Engineer: The target is a polyketide cyclase, and the site is a stretch of its strands and loops with a short piece of helix.

The target sequence is: MKDISSAITIAAHPDKIWNVLTDFSLYAVWNPFIRAASGSPVSGTSLKIRNCPPGGKPMSFRPTVLAARRGHELRWRGRLILPGLFDGEHYFTLKPVGSGTLFTQGERFSGLLVGLVGSTTFEKVEQGMKAMNKVLRQRAETDTG

The starting design, an 84-residue minibinder, is: GLRELVRYLVKFAKDPNNDEDFMELREAFDEFYDENRDAFDAYAESDDDFDDDDDERQDALFLLEFARAVIEAREDDDDDDARR

Folding the sequences together gives this model.
Amino acid sequence: MKDISSAITIAAHPDKIWNVLTDFSLYAVWNPFIRAASGSPVSGTSLKIRNCPPGGKPMSFRPTVLAARRGHELRWRGRLILPGLFDGEHYFTLKPVGSGTLFTQGERFSGLLVGLVGSTTFEKVEQGMKAMNKVLRQRAETDTG
Amino acid sequence: GLRELVRYLVKFAKDPNNDEDFMELREAFDEFYDENRDAFDAYAESDDDFDDDDDERQDALFLLEFARAVIEAREDDDDDDARR
Repeated sequence: MKDISSAITIAAHPDKIWNVLTDFSLYAVWNPFIRAASGSPVSGTSLKIRNCPPGGKPMSFRPTVLAARRGHELRWRGRLILPGLFDGEHYFTLKPVGSGTLFTQGERFSGLLVGLVGSTTFEKVEQGMKAMNKVLRQRAETDTG
Repeated sequence: GLRELVRYLVKFAKDPNNDEDFMELREAFDEFYDENRDAFDAYAESDDDFDDDDDERQDALFLLEFARAVIEAREDDDDDDARR
């Protein structure tokens, strides 16, 4: 099992960040890592997710939402390749800190093939998460009505 | 095909230092890529929305991309052995 994560402090209330995070229709406008998303952020439902890490190729997944707790946690899990060979659990957590929010994004990889993935591939995933976190911060901190 | 590539990936994962298993994995990758060249290349260039509900096709394309990354990482490690 391999866990990759990146955190950033955002000067916005968790509810505002949650609204940006869960408006999947706008991902194609701003998100440099999760290029498209559709479905409902409701536990037990399926999403359609299209990722394109920096320097990589687009890939689509149909994960199941495991948790969708407004202002606290969004988590989904799905196979990246055939079930049990390579699975991914993607998570976002929001924790109030001072007048802002500690936003953490990560992915837990599991399955028979995880040990084959080279460190450069995980580094590209981490770079994608960092890029997304920065744009999410900018968007959440933009004062719009 | 797909089952053969999966079999060699799993075999290689159990003993990643085995050079013969790696060479067999690479051969299985090349064969499966050749069988799917047009589809894989089109997938890589596609910017379509989530229209493809064919799980078997998605599994084939993801497996090809995964195997490519594994092979490239192994070959990059070999190149890095000269850094001292």

Analyst: The site includes the target's hydrophobic I81, L82, L85, F86, L113 and L116, and its basic R35, K48, R50, K57, R62 and R79. All structures and substitution effects here come from computational prediction rather than measurement. Each design is made from and compared with the best so far, called the reference.

Engineer: In binder helix 1, L9 rests against target L113. Will L to Q at position 9 let the binder engage the target more strongly?

Analyst: No, less strongly, by prediction. No reliable pose emerges, probably because a polar amide suits that leucine surface poorly.

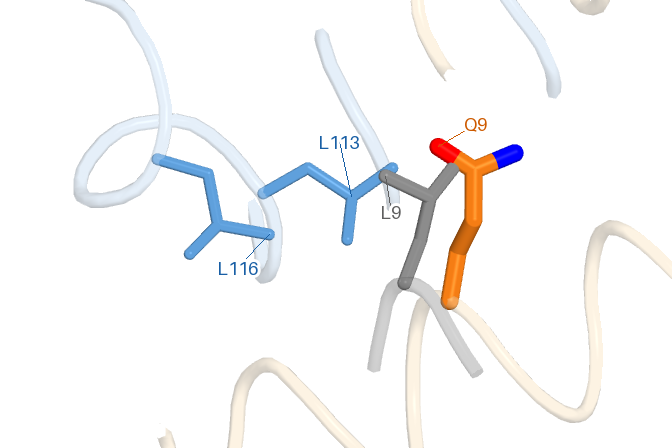
L to Q at position 9 near target L113 and L116, with the old side chain gray, the new one orange and target residues blue. These views use one predicted model apiece and draw its polar contacts as dashes; only those that persist from model to model count as bonds in the text.

Engineer: Take L to N at position 9, S to L at 46 and D to S at 47, where both loop residues graze target R50. Is this a stronger or weaker binder than the reference?

Analyst: Far weaker in the prediction, with no dependable placement. Losing the leucine against target L113 may contribute again, but the three effects can't be separated.

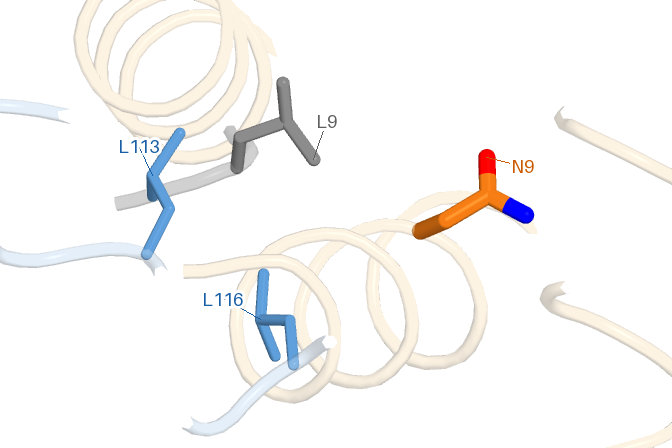
L to N at position 9, laid onto the earlier pose beside target L113 and L116.

Engineer: Binder Y43, in helix 2, hydrogen-bonds to the backbone of target P58. Does Y to K at position 43 confer improved recognition?

Analyst: No; predicted recognition is essentially unaffected. Lysine finds no steady partner, and binder F50 loses its backbone bond to target K48. The contacts don't explain why these losses are tolerated.

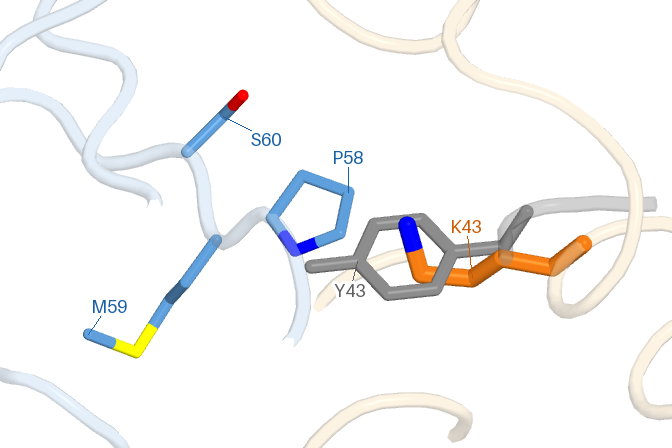
Y to K at position 43, with target P58, M59 and S60.

Engineer: The binder's loop residue F50 lies against target A36, A37, K48, I49 and R50. Is F to W at position 50 a gain-of-affinity substitution?

Analyst: No, computed affinity is about unchanged. Tryptophan only brushes target S60, which suggests the original packing is dispensable.

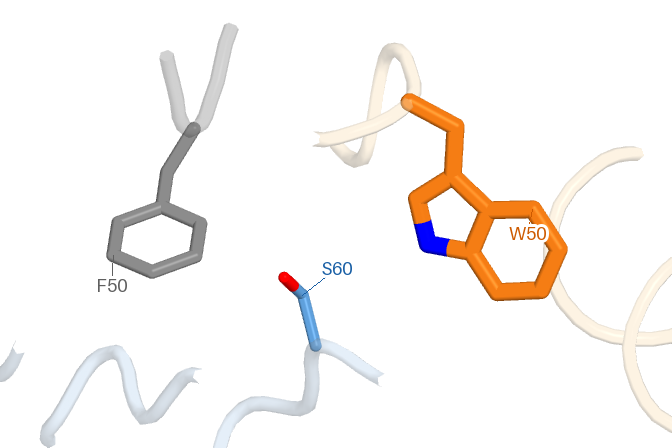
F to W at position 50 near target S60, with the old binder laid onto the new pose.

Engineer: In binder helix 3, D55 forms salt bridges with target R62 and R79. How does D to I at position 55 look for binding?

Analyst: Unremarkable, with modelled binding about the same. Isoleucine leans on target R62, perhaps offsetting the lost charge pairs with nonpolar contact.

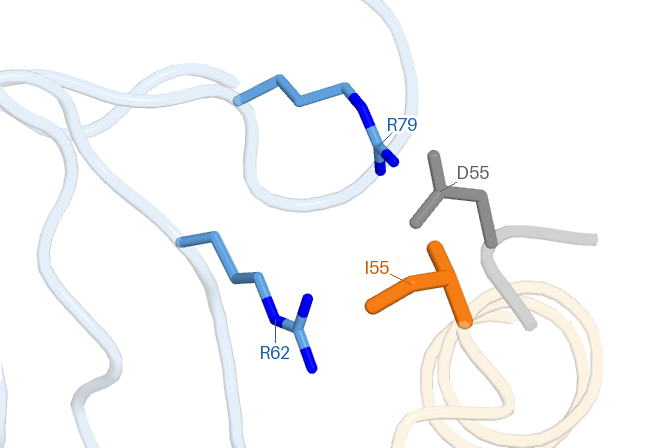
D to I at position 55, with target R62 and R79.

Engineer: Binder F66, also in helix 3, nestles among target I81, F86, L113, L116 and V117. Will F to Q at position 66 strengthen engagement?

Analyst: No, predicted engagement is far weaker, and the pose becomes uncertain. The ring likely fills a hydrophobic hollow where glutamine would bury unsatisfied polar groups.

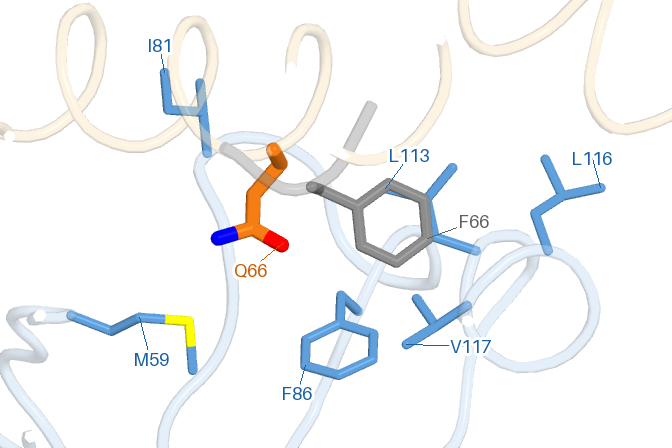
F to Q at position 66, with target I81, F86, L113, L116 and V117.

Engineer: Binder F12 touches target L116, binder D53 pairs with target K48 and R62, and binder R68 sits near the like-charged target K57. With F to Y at position 12, D to N at 53 and R to K at 68, is binding stronger or weaker?

Analyst: Neither, it is predicted to be on par with the reference, still the starting design. Tyrosine keeps the L116 contact, while the other two have no steady partner. Binder D52 now pairs with target K48, possibly compensating.

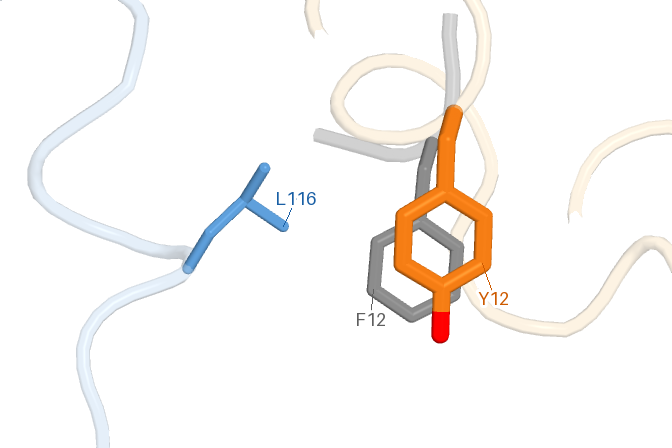
F to Y at position 12, with target L116.

Engineer: Binder P16, in the loop after helix 1, has no lasting target contact. Does P to Q at position 16 improve recognition?

Analyst: Yes, predicted recognition improves, and this becomes the reference. Glutamine hydrogen-bonds to the backbone of target G115 and lies against L116, plausibly extending the interface at the hydrophobic patch's edge.

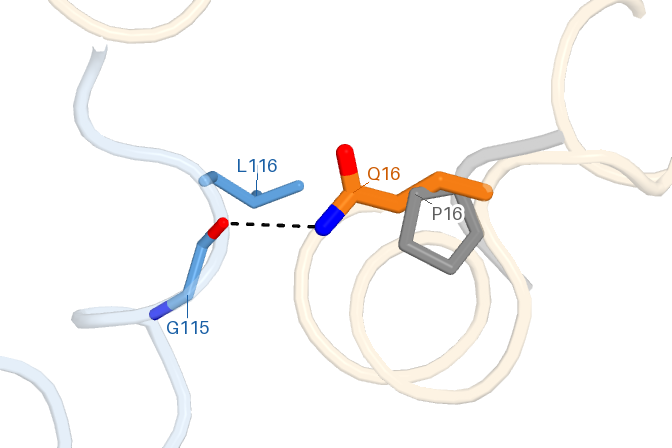
P to Q at position 16, with target G115 and L116.

Engineer: Binder Q58, in helix 3, just grazes target S60. Is Q to M at position 58 a gain-of-affinity substitution?

Analyst: Yes, computed affinity improves greatly, and M58 joins Q16 in the reference. Methionine only skims target P58, M59 and S60, but binder V10, Y43 and D48 gain packing against target L85, P58 and R35, respectively. Binder V6 leaves target L85, and binder D47 loses a backbone bond to target R50. The benefit may come from better overall seating.

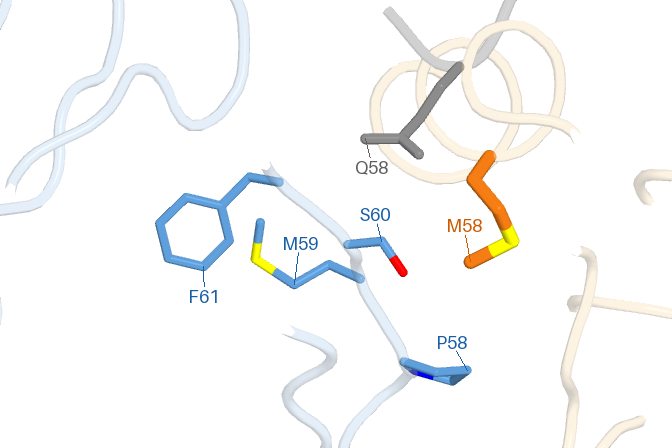
Q to M at position 58, with target P58, M59, S60 and F61.

Engineer: Next door, binder D59 makes a salt bridge with target R79. How does D to K at position 59 look?

Analyst: Poor; predicted binding deteriorates sharply, leaving no trustworthy pose. Reversing the charge probably turns attraction to that arginine into repulsion.

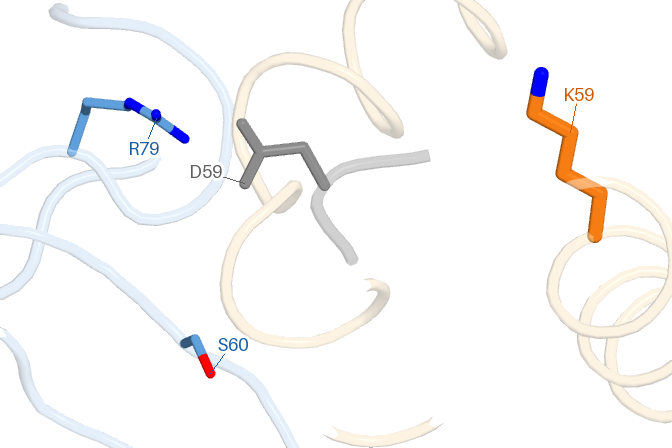
D to K at position 59, laid onto the earlier pose beside target S60 and R79.

Engineer: Binder Q16 contacts target G115 and L116. Will Q to M at position 16 make the binder engage more strongly?

Analyst: No, far less strongly in the prediction, with its placement unresolved. Methionine's side chain cannot donate the hydrogen bond, though that is at most a partial explanation, since proline couldn't either and still allowed a pose.

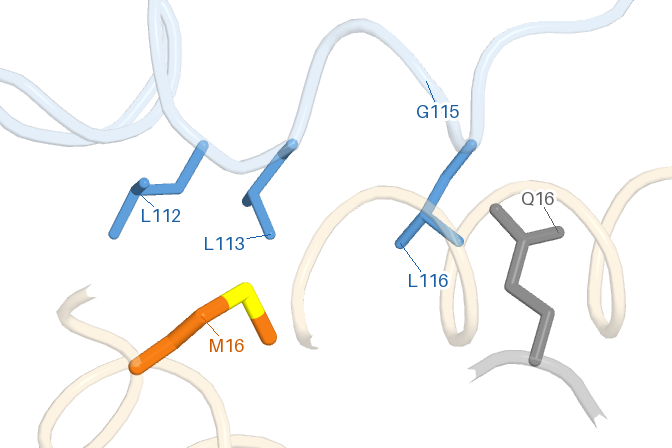
Q to M at position 16, laid onto the earlier pose beside target G115 and L116.

Engineer: The binder's loop residue D48 touches target C52 and forms a salt bridge with R35. Is the design with D to E at position 48 stronger or weaker?

Analyst: Neither, its expected binding is about level, so the reference keeps aspartate. Glutamate still touches both residues, trading the salt bridge for a backbone hydrogen bond to target R50, which also pairs with binder D51. The exchanges may cancel.

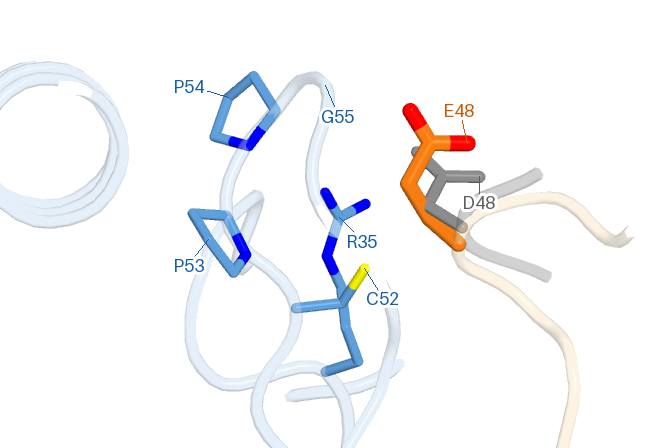
D to E at position 48, with target R35 and C52.

Engineer: Binder V6 meets target L82, binder D47 brushes target P58, and binder D59 pairs with target R79. Do V to S at position 6, D to P at 47 and D to K at 59 improve recognition?

Analyst: No, modelled recognition worsens greatly. Serine skims target I81, L82 and L85, proline rests on P58, and lysine touches I81 but sits near the positive R79. That repulsion is the likeliest cause, since the lysine was very costly alone.

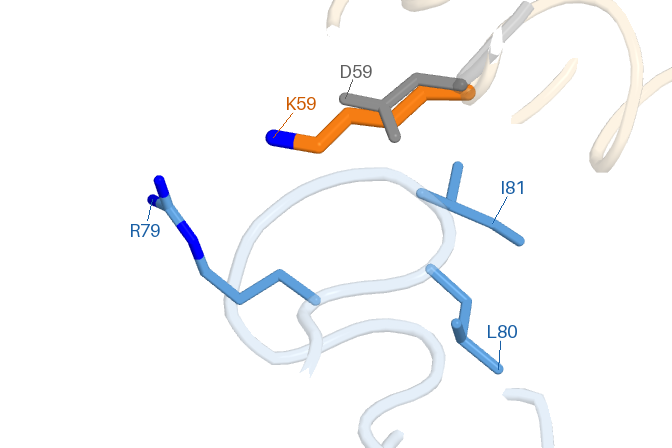
D to K at position 59 near target R79, L80 and I81, with the old binder laid onto the new pose.

Engineer: Binder R3, in helix 1, has no regular partner on the target. Does R to L at position 3 gain affinity?

Analyst: No, it sharply reduces predicted affinity. Leucine has no partner either, yet binder Y43, S46 and D48 lose contacts elsewhere. Local contacts don't explain this; an effect on the binder's own fold is possible.

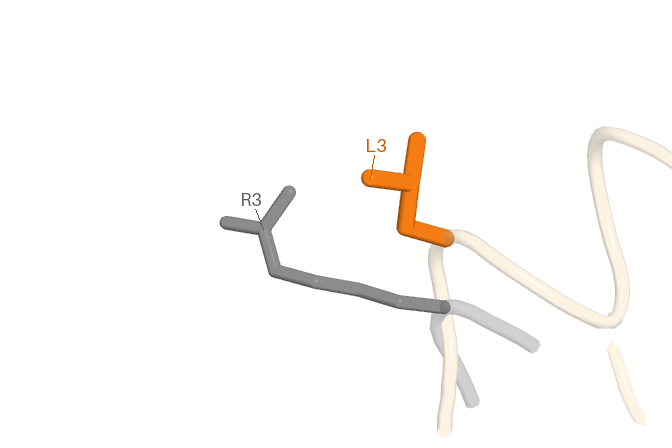
R to L at position 3, with no target residue close enough to draw.

Engineer: Binder V6 and A13 touch target L82 and L116, respectively, and binder S46 has a backbone hydrogen bond to target K57. How do V to Y at position 6, A to M at 13 and S to Q at 46 look together?

Analyst: Poor; computed binding falls steeply, and no convincing pose remains. All three side chains grow, so crowding is plausible, but this design alone can't say where.

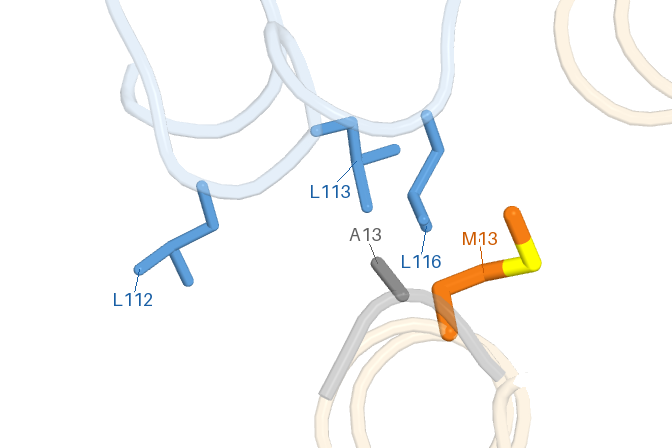
A to M at position 13 in the combined design, with target L112, L113 and L116.

Engineer: Will A to M at position 13 alone, against target L116, let the binder engage more strongly?

Analyst: No, far less strongly, by prediction, again without a reliable pose. This substitution is sufficient for a large loss, probably because helix 1 lies too close to the target there to admit methionine.

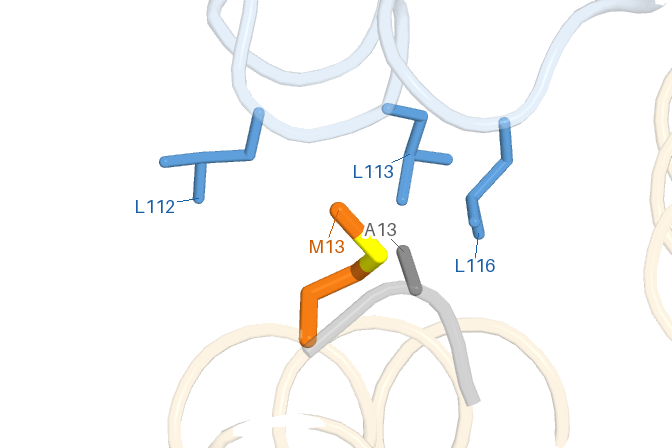
A to M at position 13 alone, with target L112, L113 and L116.

Engineer: Binder L2, in helix 1, and D49, in a loop, lack steady contacts, while V6 touches target L82. With L to F at position 2, V to S at 6 and D to E at 49, is the binder stronger or weaker?

Analyst: Stronger, as predicted, and all three enter the reference. Phenylalanine settles against target I81 and L82, serine lightly touches those and L85, and glutamate grazes R50. Binder Q16 loses its bond to target G115, so that bond appears dispensable here. The ring's hydrophobic coverage could explain the gain, but no design isolates it.

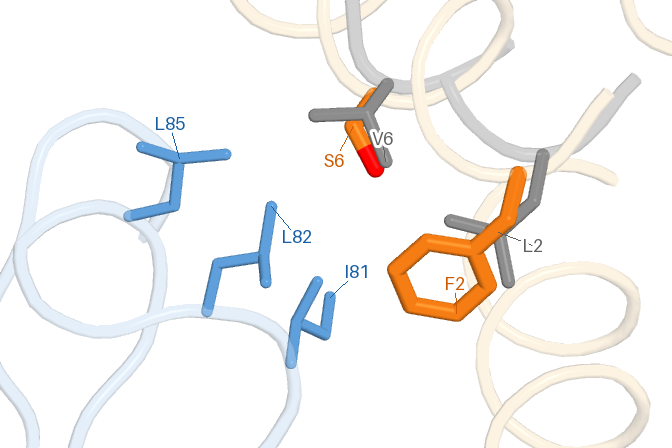
V to S at position 6 and L to F at position 2, with target I81, L82 and L85.

Engineer: Binder Y43 now lies against target K57 and P58, hydrogen-bonding to the latter's backbone. Does Y to F at position 43 improve recognition?

Analyst: No, predicted recognition is much worse. Phenylalanine merely brushes target K57, and binder F2, V10 and D48 lose some packing. The hydroxyl may secure this seating. Since lysine was tolerated in the starting design, its importance seems to depend on the surrounding interface.

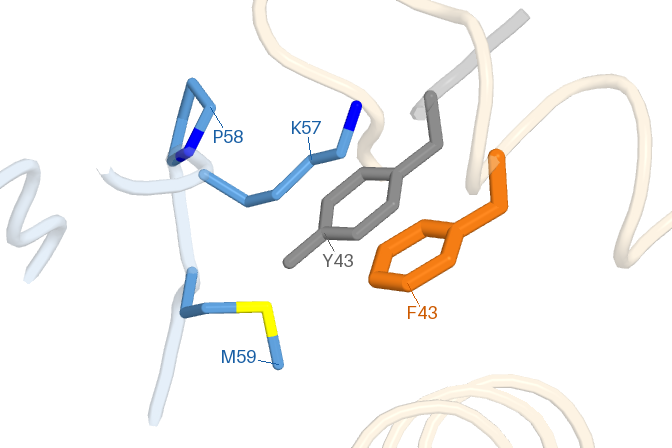
Y to F at position 43, with target K57, P58 and M59.

Engineer: Binder L63, in helix 3, sits against target I81. Is L to E at position 63 a gain-of-affinity substitution?

Analyst: No, it greatly reduces expected affinity. Glutamate hardly reaches target I81, and binder F2 loses its packing there too. A carboxylate is probably costly to bury against this hydrophobic loop.

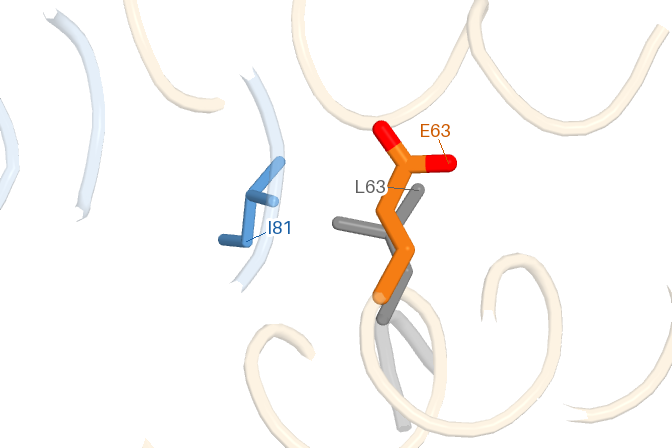
L to E at position 63, with target I81.

Engineer: Which design comes out best overall?

Analyst: The one carrying L to F at position 2, V to S at 6, P to Q at 16, D to E at 49 and Q to M at 58. It is predicted to bind far better than the start, with a confidently modelled interface.

Its sequence is: GFRELSRYLVKFAKDQNNDEDFMELREAFDEFYDENRDAFDAYAESDDEFDDDDDERMDALFLLEFARAVIEAREDDDDDDARR

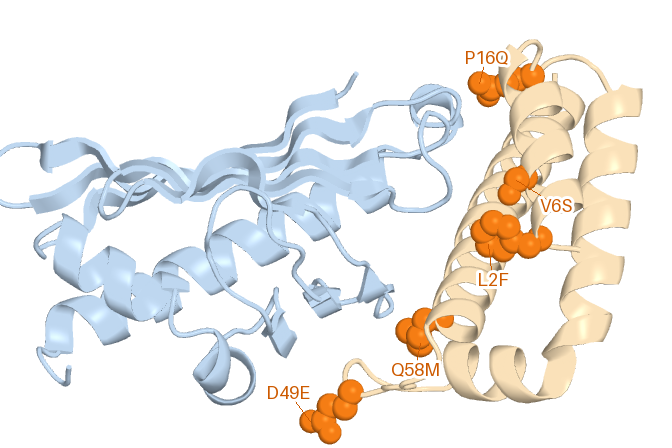
The final complex, with the target pale blue, the binder pale orange and side chains that differ from the start as orange spheres.

Engineer: What does this target want from a binder?

Analyst: The predictions favor nonpolar side chains over the target's patch around I81, L82, F86, L113 and L116. On the binder, that means aromatic F66, leucines at 9 and 63, and a small residue at 13. They also favor glutamine at 16, methionine at 58, and F2 together with S6 and E49. On the more polar side, they favor an acid at binder position 59 facing target R79 and, in the improved interface, tyrosine at 43 bonding to the target's P58 backbone.

They disfavor polar replacements at binder positions 9 and 66, an acid at 63, a positive charge at 59, methionine at 13 or 16, and leucine in place of R3, even though that arginine has no steady target contact. Binder positions 12, 48, 50, 53, 55 and 68 look more forgiving, at least for the substitutions and backgrounds tried.